Interviewer: The target is a bacterial HIT domain-containing protein: MGSVFYEKEKIAENEYSFAVYDKYPVTEGHTLVVPKQEIADLFALSLEEYLACFKLVKQVRKILIDVYQPQGFNIGVNNSPVAGQTIPHAHIHIIPRYEGDVENPRGGIRNIIPGKGDY

The starting nanobody, numbered sequentially, is: QVQLQESGGGLVQAGGSLRLSCVASGRISDFDPMVWFRQAPGKERKFVAAIKGVRINYAESVKGRFTISRDNAKNTVHLQMNSLKPEDTAVYYCHSLDRVIYEAYWGKGTQVTVSS

Here is the predicted structure of the unmutated complex.
């Protein structure tokens, strides 16, 4: 049985990876890049698979700019349960950002630890 | 489920015009993006134009030559392609996102061939 990501319609793909919209989007256009191999640890991928994922991240970013015209992005990975990974299939989050979507965006990724985004 | 069906492709000489249509067979909201992509042989699928509500965006390579429009009464999006060039030769795909279920939809594509 495969992960839930295989059931979603792809918005892009290459030889080793595919992209799907996130079912629980943080912002409009929130997308996941997923390796075709079902493996939990992104860094257990071969170099070829790893590079294909990040090549697709670049492609998806372009698609999201063209369709949604965001002003920025947060891109990241929850790699292992201690970092909040709940599905044991590696996936890279691409989260489009829009002016005014939060009151103060300072801190960015630092905000994953509450209070640590104050800089 | 939403199904998308493209039509209007064909063979045309450079400088000519074609009008593509994409008919949706299910409910598509004016707030759902409707997007045209194209794919030339051996190349990646590339953005052409999008319409979402009143917002319209074009790829730089087609700006001024192509016009996207939406007919909500017929559940259809059009792509008017003028001043066609051989480099516009591709399969043209219609694409949308259902914002309620966060699911992407693609048509099967329509071939456009521009001869010199």

Designer: Every structure and binding outcome here is a prediction from modelling, not a measurement.

Interviewer: Does E to W at position 103 of the binder improve binding?

Designer: No, predicted binding declines sharply. In CDR3, E103 forms a salt bridge with the target's K8 and a hydrogen bond to its E9 backbone. With tryptophan, no reliable bound arrangement emerges. Losing the charge, adding bulk, or both may be responsible. The starting design remains the running best.

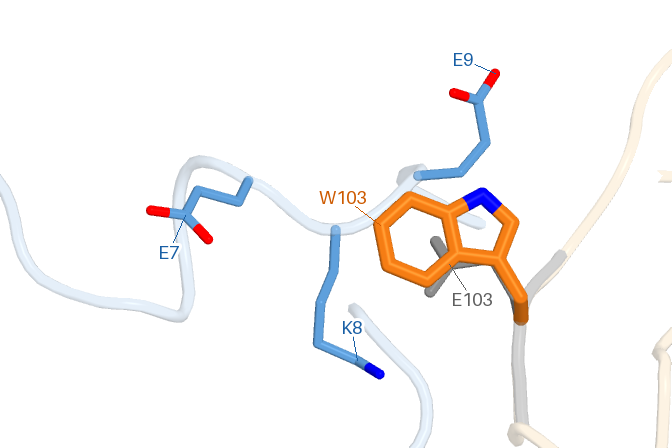
E to W at position 103, with the old side chain gray, the new one orange, and target E7, K8 and E9 blue. In every panel, a dashed line is a polar contact in that particular model; the text follows the consensus of the predictions, so the two can differ.

Interviewer: What is the impact of P to F at position 33?

Designer: Predicted binding strength is essentially unaffected, so proline stays. In CDR1 it rests against the target's V67 and Y68. Phenylalanine keeps only Y68, and the binder's E103 loses its hydrogen bond, so the larger ring brings no evident benefit.

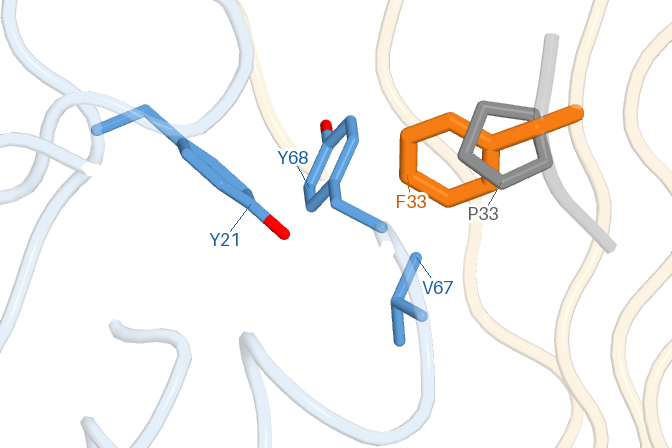
P to F at position 33, beside target Y21, V67 and Y68.

Interviewer: Do N to Y at position 57 and I to L at position 101 disrupt association?

Designer: Yes, modelled association is severely disrupted, with no dependable placement of the binder, and both are dropped. N57 in CDR2 hydrogen-bonds to the target's D66 backbone and Q69, whereas I101 in CDR3 only grazes its K8. I suspect tyrosine cannot replace that compact amide, though the mutations are not separated.

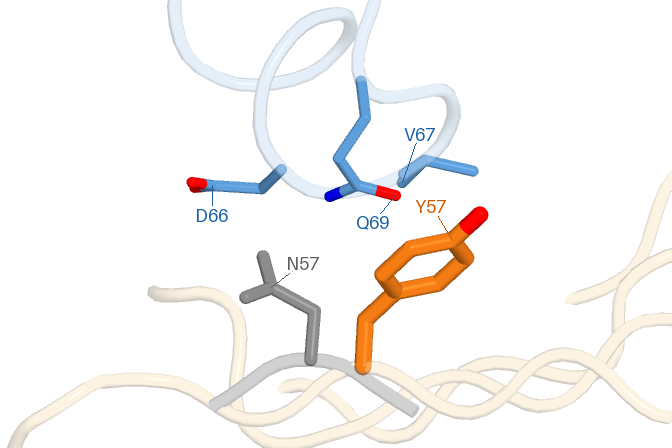
N to Y at position 57, beside target D66, V67 and Q69.

Interviewer: What happens with F to L at position 31 and R to H at position 99?

Designer: Binding is predicted to improve, and this variant becomes the running best. In CDR1, L31 brushes the target's E28, where phenylalanine has no stable contact. In CDR3, histidine gives up arginine's faint contact with that same residue. Such marginal changes do not explain the gain.

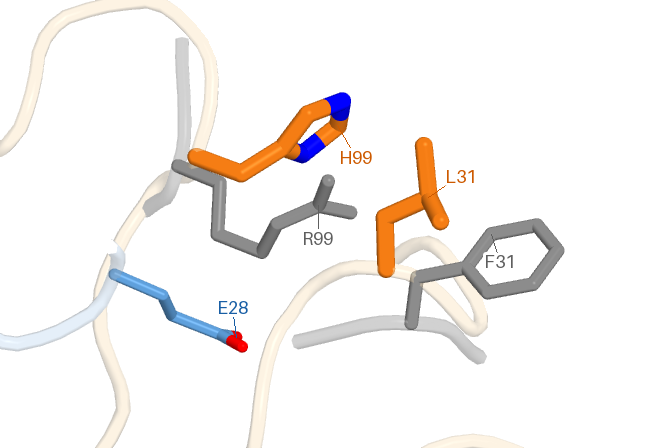
F to L at position 31 and R to H at position 99, with target E28.

Interviewer: Is I to T at position 28 tolerated without loss of affinity?

Designer: Yes, and predicted affinity even improves, so T28 is carried forward. Neither side chain at this CDR1 position holds a contact with the target. Elsewhere, the binder's K52 now lies against target Y68, while its E103 loses the hydrogen bond to target E9. Any benefit from the smaller, more polar residue seems indirect.

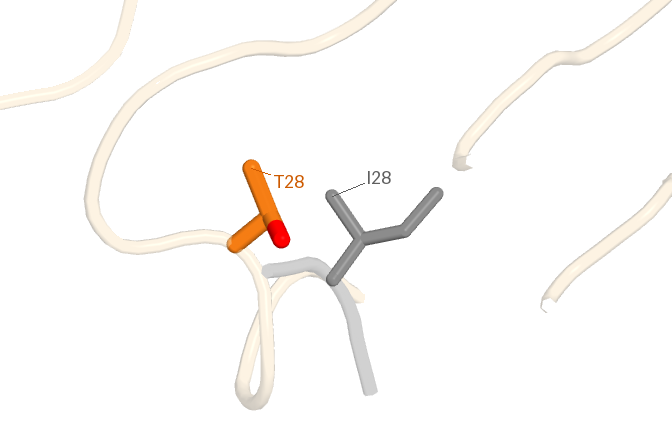
I to T at position 28, with no target residue near enough to draw.

Interviewer: Compared with the running best, do L to V at position 97 and I to T at position 101 improve binding?

Designer: Yes, computed binding improves, and both CDR3 mutations are kept. Valine, like leucine, sits against the target's Y21, and position 101 has no lasting contact either way. The binder actually loses F37's contact with target I63, Y102's backbone hydrogen bond to target K8, and W106's contact with target I11. The contacts leave this gain unexplained.

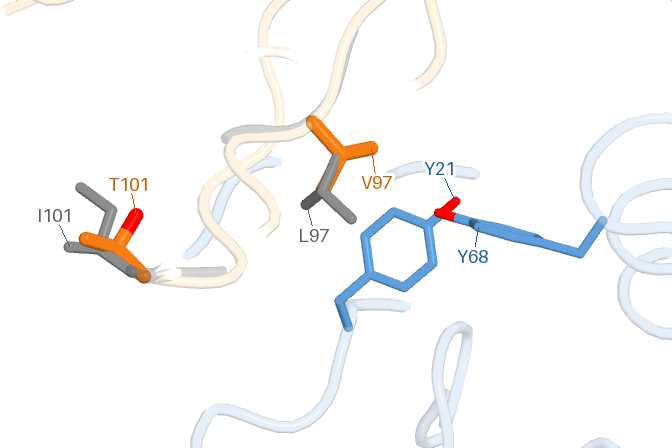
L to V at position 97 and I to T at position 101, with target Y21 and Y68.

Interviewer: How does H to R at position 99 affect binding strength?

Designer: Predicted strength is about the same, and H99 stays. Both residues merely skim the target's E28, so restoring arginine yields no salt bridge. The binder's framework residue W106 regains target I11, without apparent benefit.

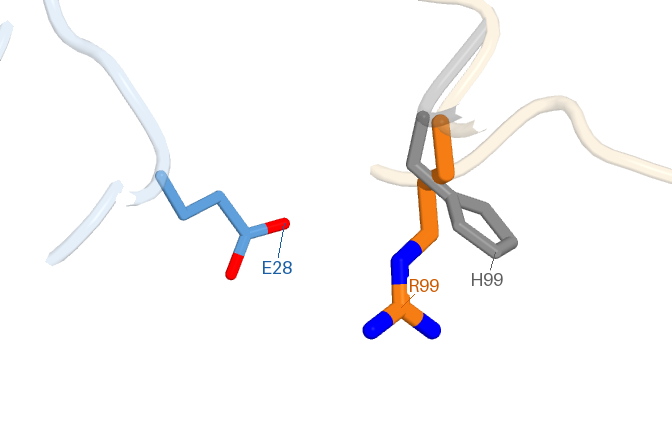
H to R at position 99, near target E28.

Interviewer: Does I to T at position 56 disrupt association?

Designer: No, modelled association is unaffected. This CDR2 isoleucine has no persistent target contact, and threonine only just reaches target Q69, which suggests a peripheral position. Binder W106 again picks up target I11. The running best keeps I56.

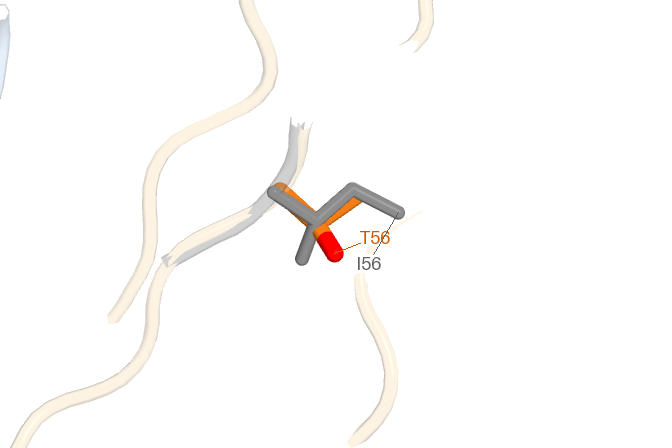
I to T at position 56, with no target residue within drawing distance.

Interviewer: What happens when the binder carries V to T at position 35 and Y to F at position 102?

Designer: Binding is expected to deteriorate, so neither is kept. V35 in CDR1 nestles against the target's V67, which the similarly sized but polar threonine hardly reaches. In CDR3, either ring at 102 rests on target P25. That points tentatively to the weakened hydrophobic contact at 35.

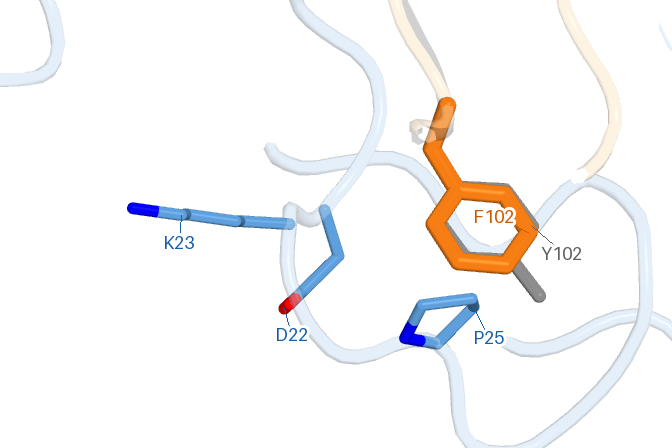
Y to F at position 102, beside target D22, K23 and P25.

Interviewer: Is Y to G at position 102 tolerated?

Designer: No, predicted affinity falls, and tyrosine stays. Glycine gives up the packing against target P25, leaving glancing contacts with its K8, Y21 and D22. The binder's A104 also loses target E9. The missing side chain could matter, as could a more flexible CDR3.

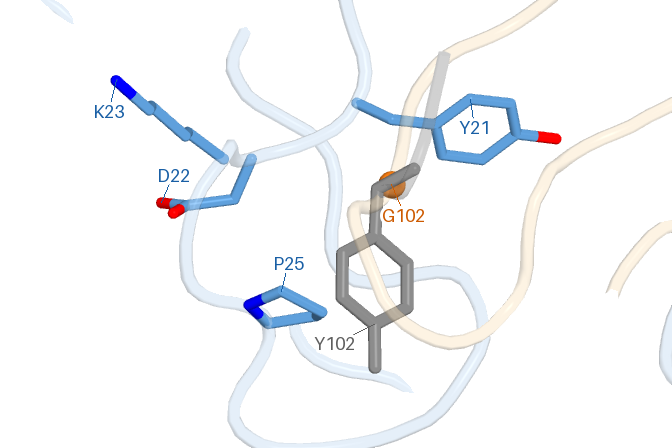
Y to G at position 102, beside target Y21, D22, K23 and P25.

Interviewer: Does binding improve with N to L at position 57 and V to I at position 97?

Designer: No, predicted binding declines steeply, and both are discarded. Leucine still meets the target's Q69, but its side chain cannot hydrogen-bond to the D66 backbone. I97 preserves the contact with target Y21, and binder W106 regains target I11. The lost hydrogen bond is the likeliest cause, consistent with the earlier tyrosine variant, although neither changes 57 alone.

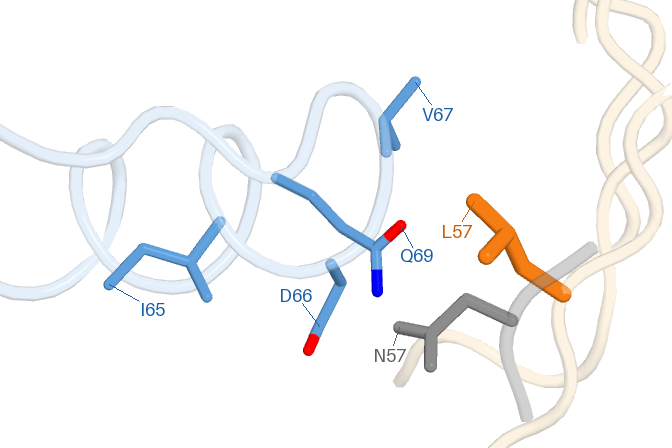
N to L at position 57, beside target I65, D66, V67 and Q69.

Interviewer: What is the impact of H to N at position 95 with Y to F at position 102?

Designer: Computed binding strength holds level, and the running best stands. Asparagine in CDR3 loses only histidine's light touches on target I11 and Y21, while phenylalanine maintains the contact with target P25. The tyrosine hydroxyl looks dispensable, which adds to my suspicion of the earlier threonine at 35.

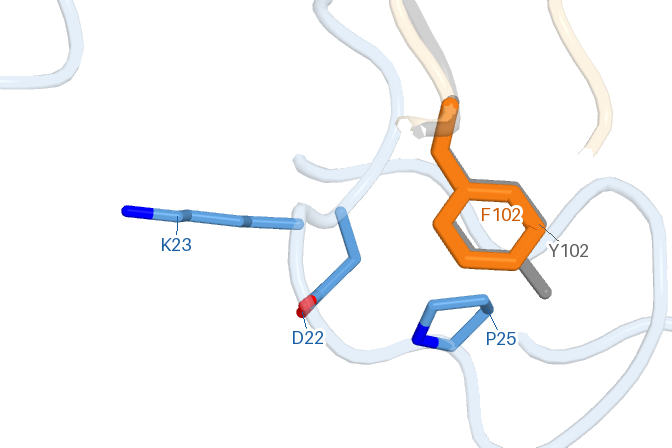
Y to F at position 102, with target D22, K23 and P25.

Interviewer: Do Y to F at position 102 and E to D at position 103 disrupt association?

Designer: No, predicted association is much the same, and neither is adopted. F102 stays on target P25, and binder W106 regains target I11. In the running best, E103 only brushes target K8, and aspartate does likewise. A shorter side chain with the same charge seems sufficient.

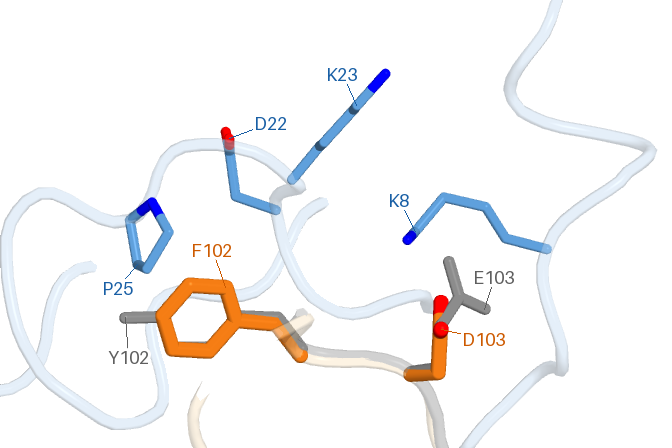
Y to F at position 102 and E to D at position 103, with target K8, D22, K23 and P25.

Interviewer: What happens if Y to F at position 102 comes with E to R at position 103?

Designer: Modelled binding deteriorates, so the pair is set aside. F102 still meets target P25, but R103 has no settled partner. Since the previous variant differs only at 103, arginine is implicated, plausibly because the target's K8 repels its positive charge.

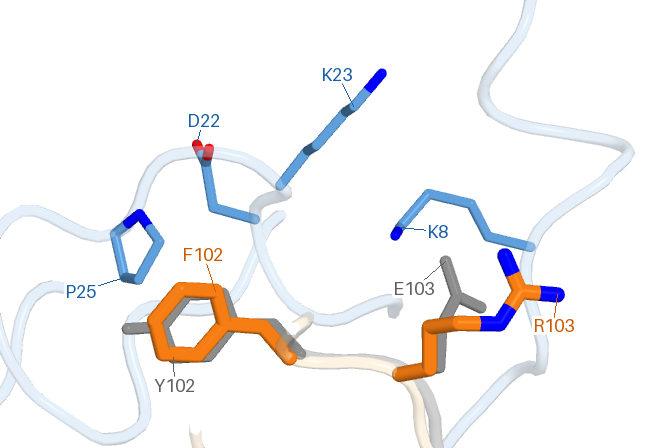
Y to F at position 102 and E to R at position 103, with target K8, D22, K23 and P25.

Interviewer: Are H to L at position 95 and H to R at position 99 tolerated?

Designer: Yes, with predicted affinity about unchanged, and both histidines remain. Leucine loses the faint contacts with target I11 and Y21, arginine grazes target E28 as histidine does, and binder W106 recovers target I11. Neither mutated position appears to carry much of the interface.

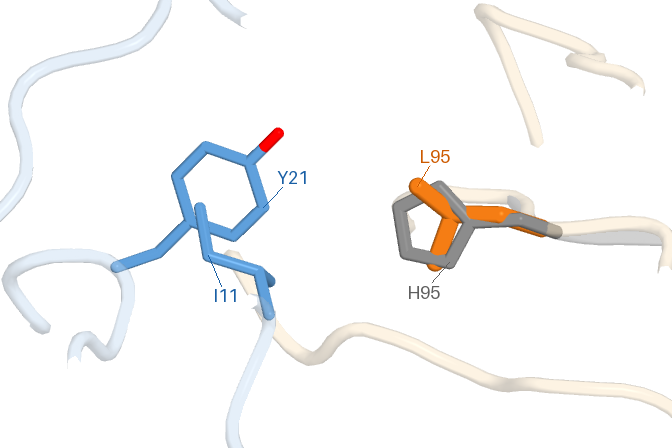
H to L at position 95, near target I11 and Y21.

Interviewer: Do K to N at position 52 and Y to K at position 102 improve on the running best?

Designer: No, predicted binding declines, and neither is retained. K52 in CDR2 lies against the target's E28 and Y68 and forms a salt bridge with E28. Asparagine offers just a hydrogen bond to E28. Meanwhile, K102 contacts target K23 and P25, and binder W106 regains target I11. Either the lost salt bridge or the two neighbouring lysines could be costly.

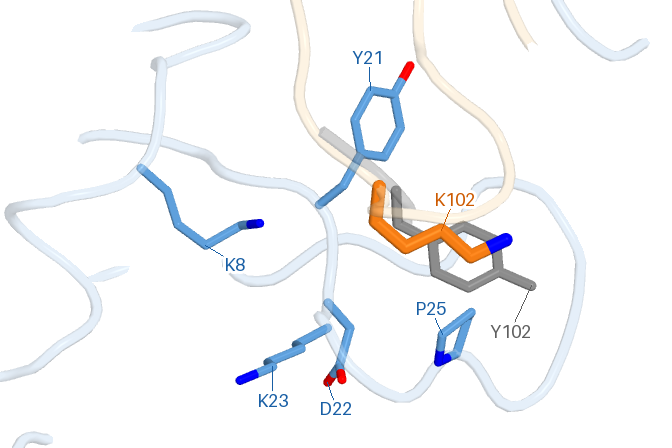
Y to K at position 102, beside target K8, Y21, D22, K23 and P25.

Interviewer: How do R to I at position 55 and E to D at position 103 affect binding strength?

Designer: It is predicted to stay level, so the running best is unchanged. In CDR2, isoleucine trades arginine's hydrogen bond to target Q69 for a slight touch, while D103 still skims target K8. That hydrogen bond appears expendable.

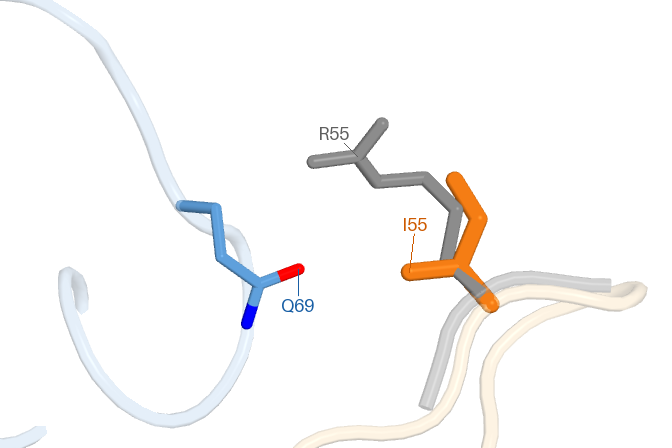
R to I at position 55, near target Q69.

Interviewer: Does Y to S at position 102 disrupt association?

Designer: No, computed association is unaffected, though Y102 stays. Serine replaces the ring's packing on target P25 with light contacts to target K8, Y21, D22 and P25. So losing the ring cannot by itself explain the glycine result, and backbone flexibility becomes the more plausible reason.

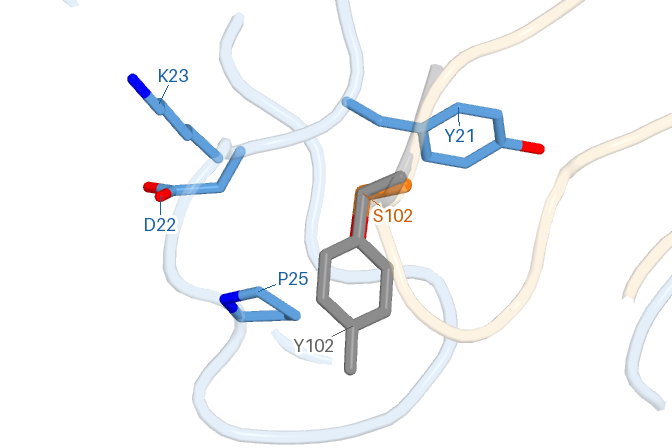
Y to S at position 102, beside target Y21, D22, K23 and P25.

Interviewer: What happens with V to R at position 97 and Y to G at position 102?

Designer: Predicted binding deteriorates greatly, and both are rejected. Arginine still lies against target Y21, while glycine loses target P25 and only grazes its K8 and Y21. Glycine alone costs less, so arginine probably adds a penalty, perhaps by putting a long, charged side chain where a compact hydrophobic one fits.

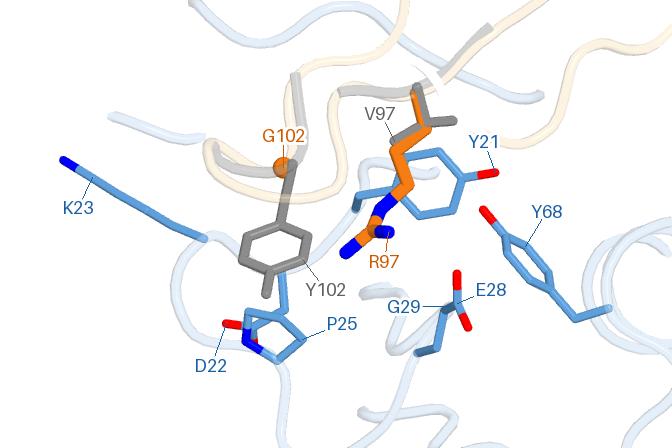
V to R at position 97 and Y to G at position 102, with target residues including Y21, P25, E28 and Y68.

Interviewer: Which design is best overall?

Designer: The one carrying I to T at position 28, F to L at 31, L to V at 97, R to H at 99 and I to T at 101. It is predicted to bind far better than the start: QVQLQESGGGLVQAGGSLRLSCVASGRTSDLDPMVWFRQAPGKERKFVAAIKGVRINYAESVKGRFTISRDNAKNTVHLQMNSLKPEDTAVYYCHSVDHVTYEAYWGKGTQVTVSS

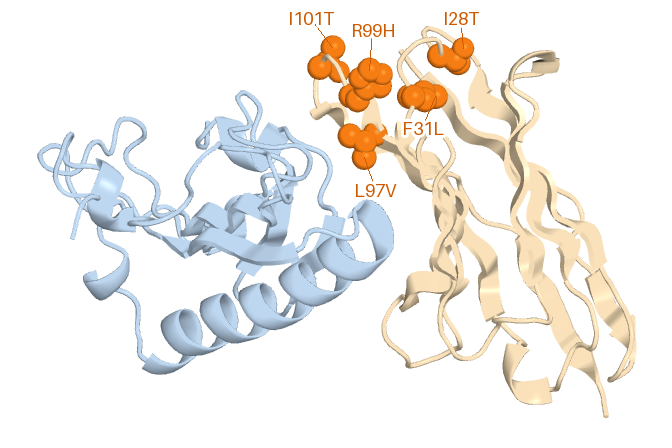
The final complex, with the target pale blue, the binder pale orange, and side chains that differ from the start as orange spheres.

Interviewer: What does this target want from a binder?

Designer: The predictions favor a compact amide at binder position 57 for the target's D66 backbone, and lysine at 52 for its E28 and Y68. They favor small hydrophobic side chains at 35 and 97, against target V67 and Y21 respectively. These preferences are inferred from paired mutations. The binder's P33 and F47 also cover the target's D66 to Y68 stretch, while A104 and W106 hold its E9, K10 and Y21, though of these four only position 33 is varied.

Position 103 suits either acidic residue, and 102 accepts tyrosine, phenylalanine or serine. The predictions argue against tryptophan or arginine at 103 and glycine at 102 and, less directly, against replacing N57 or K52, threonine at 35, and arginine at 97. The modelled gains come with smaller side chains, mostly at positions with little target contact, while the central contacts stay in place.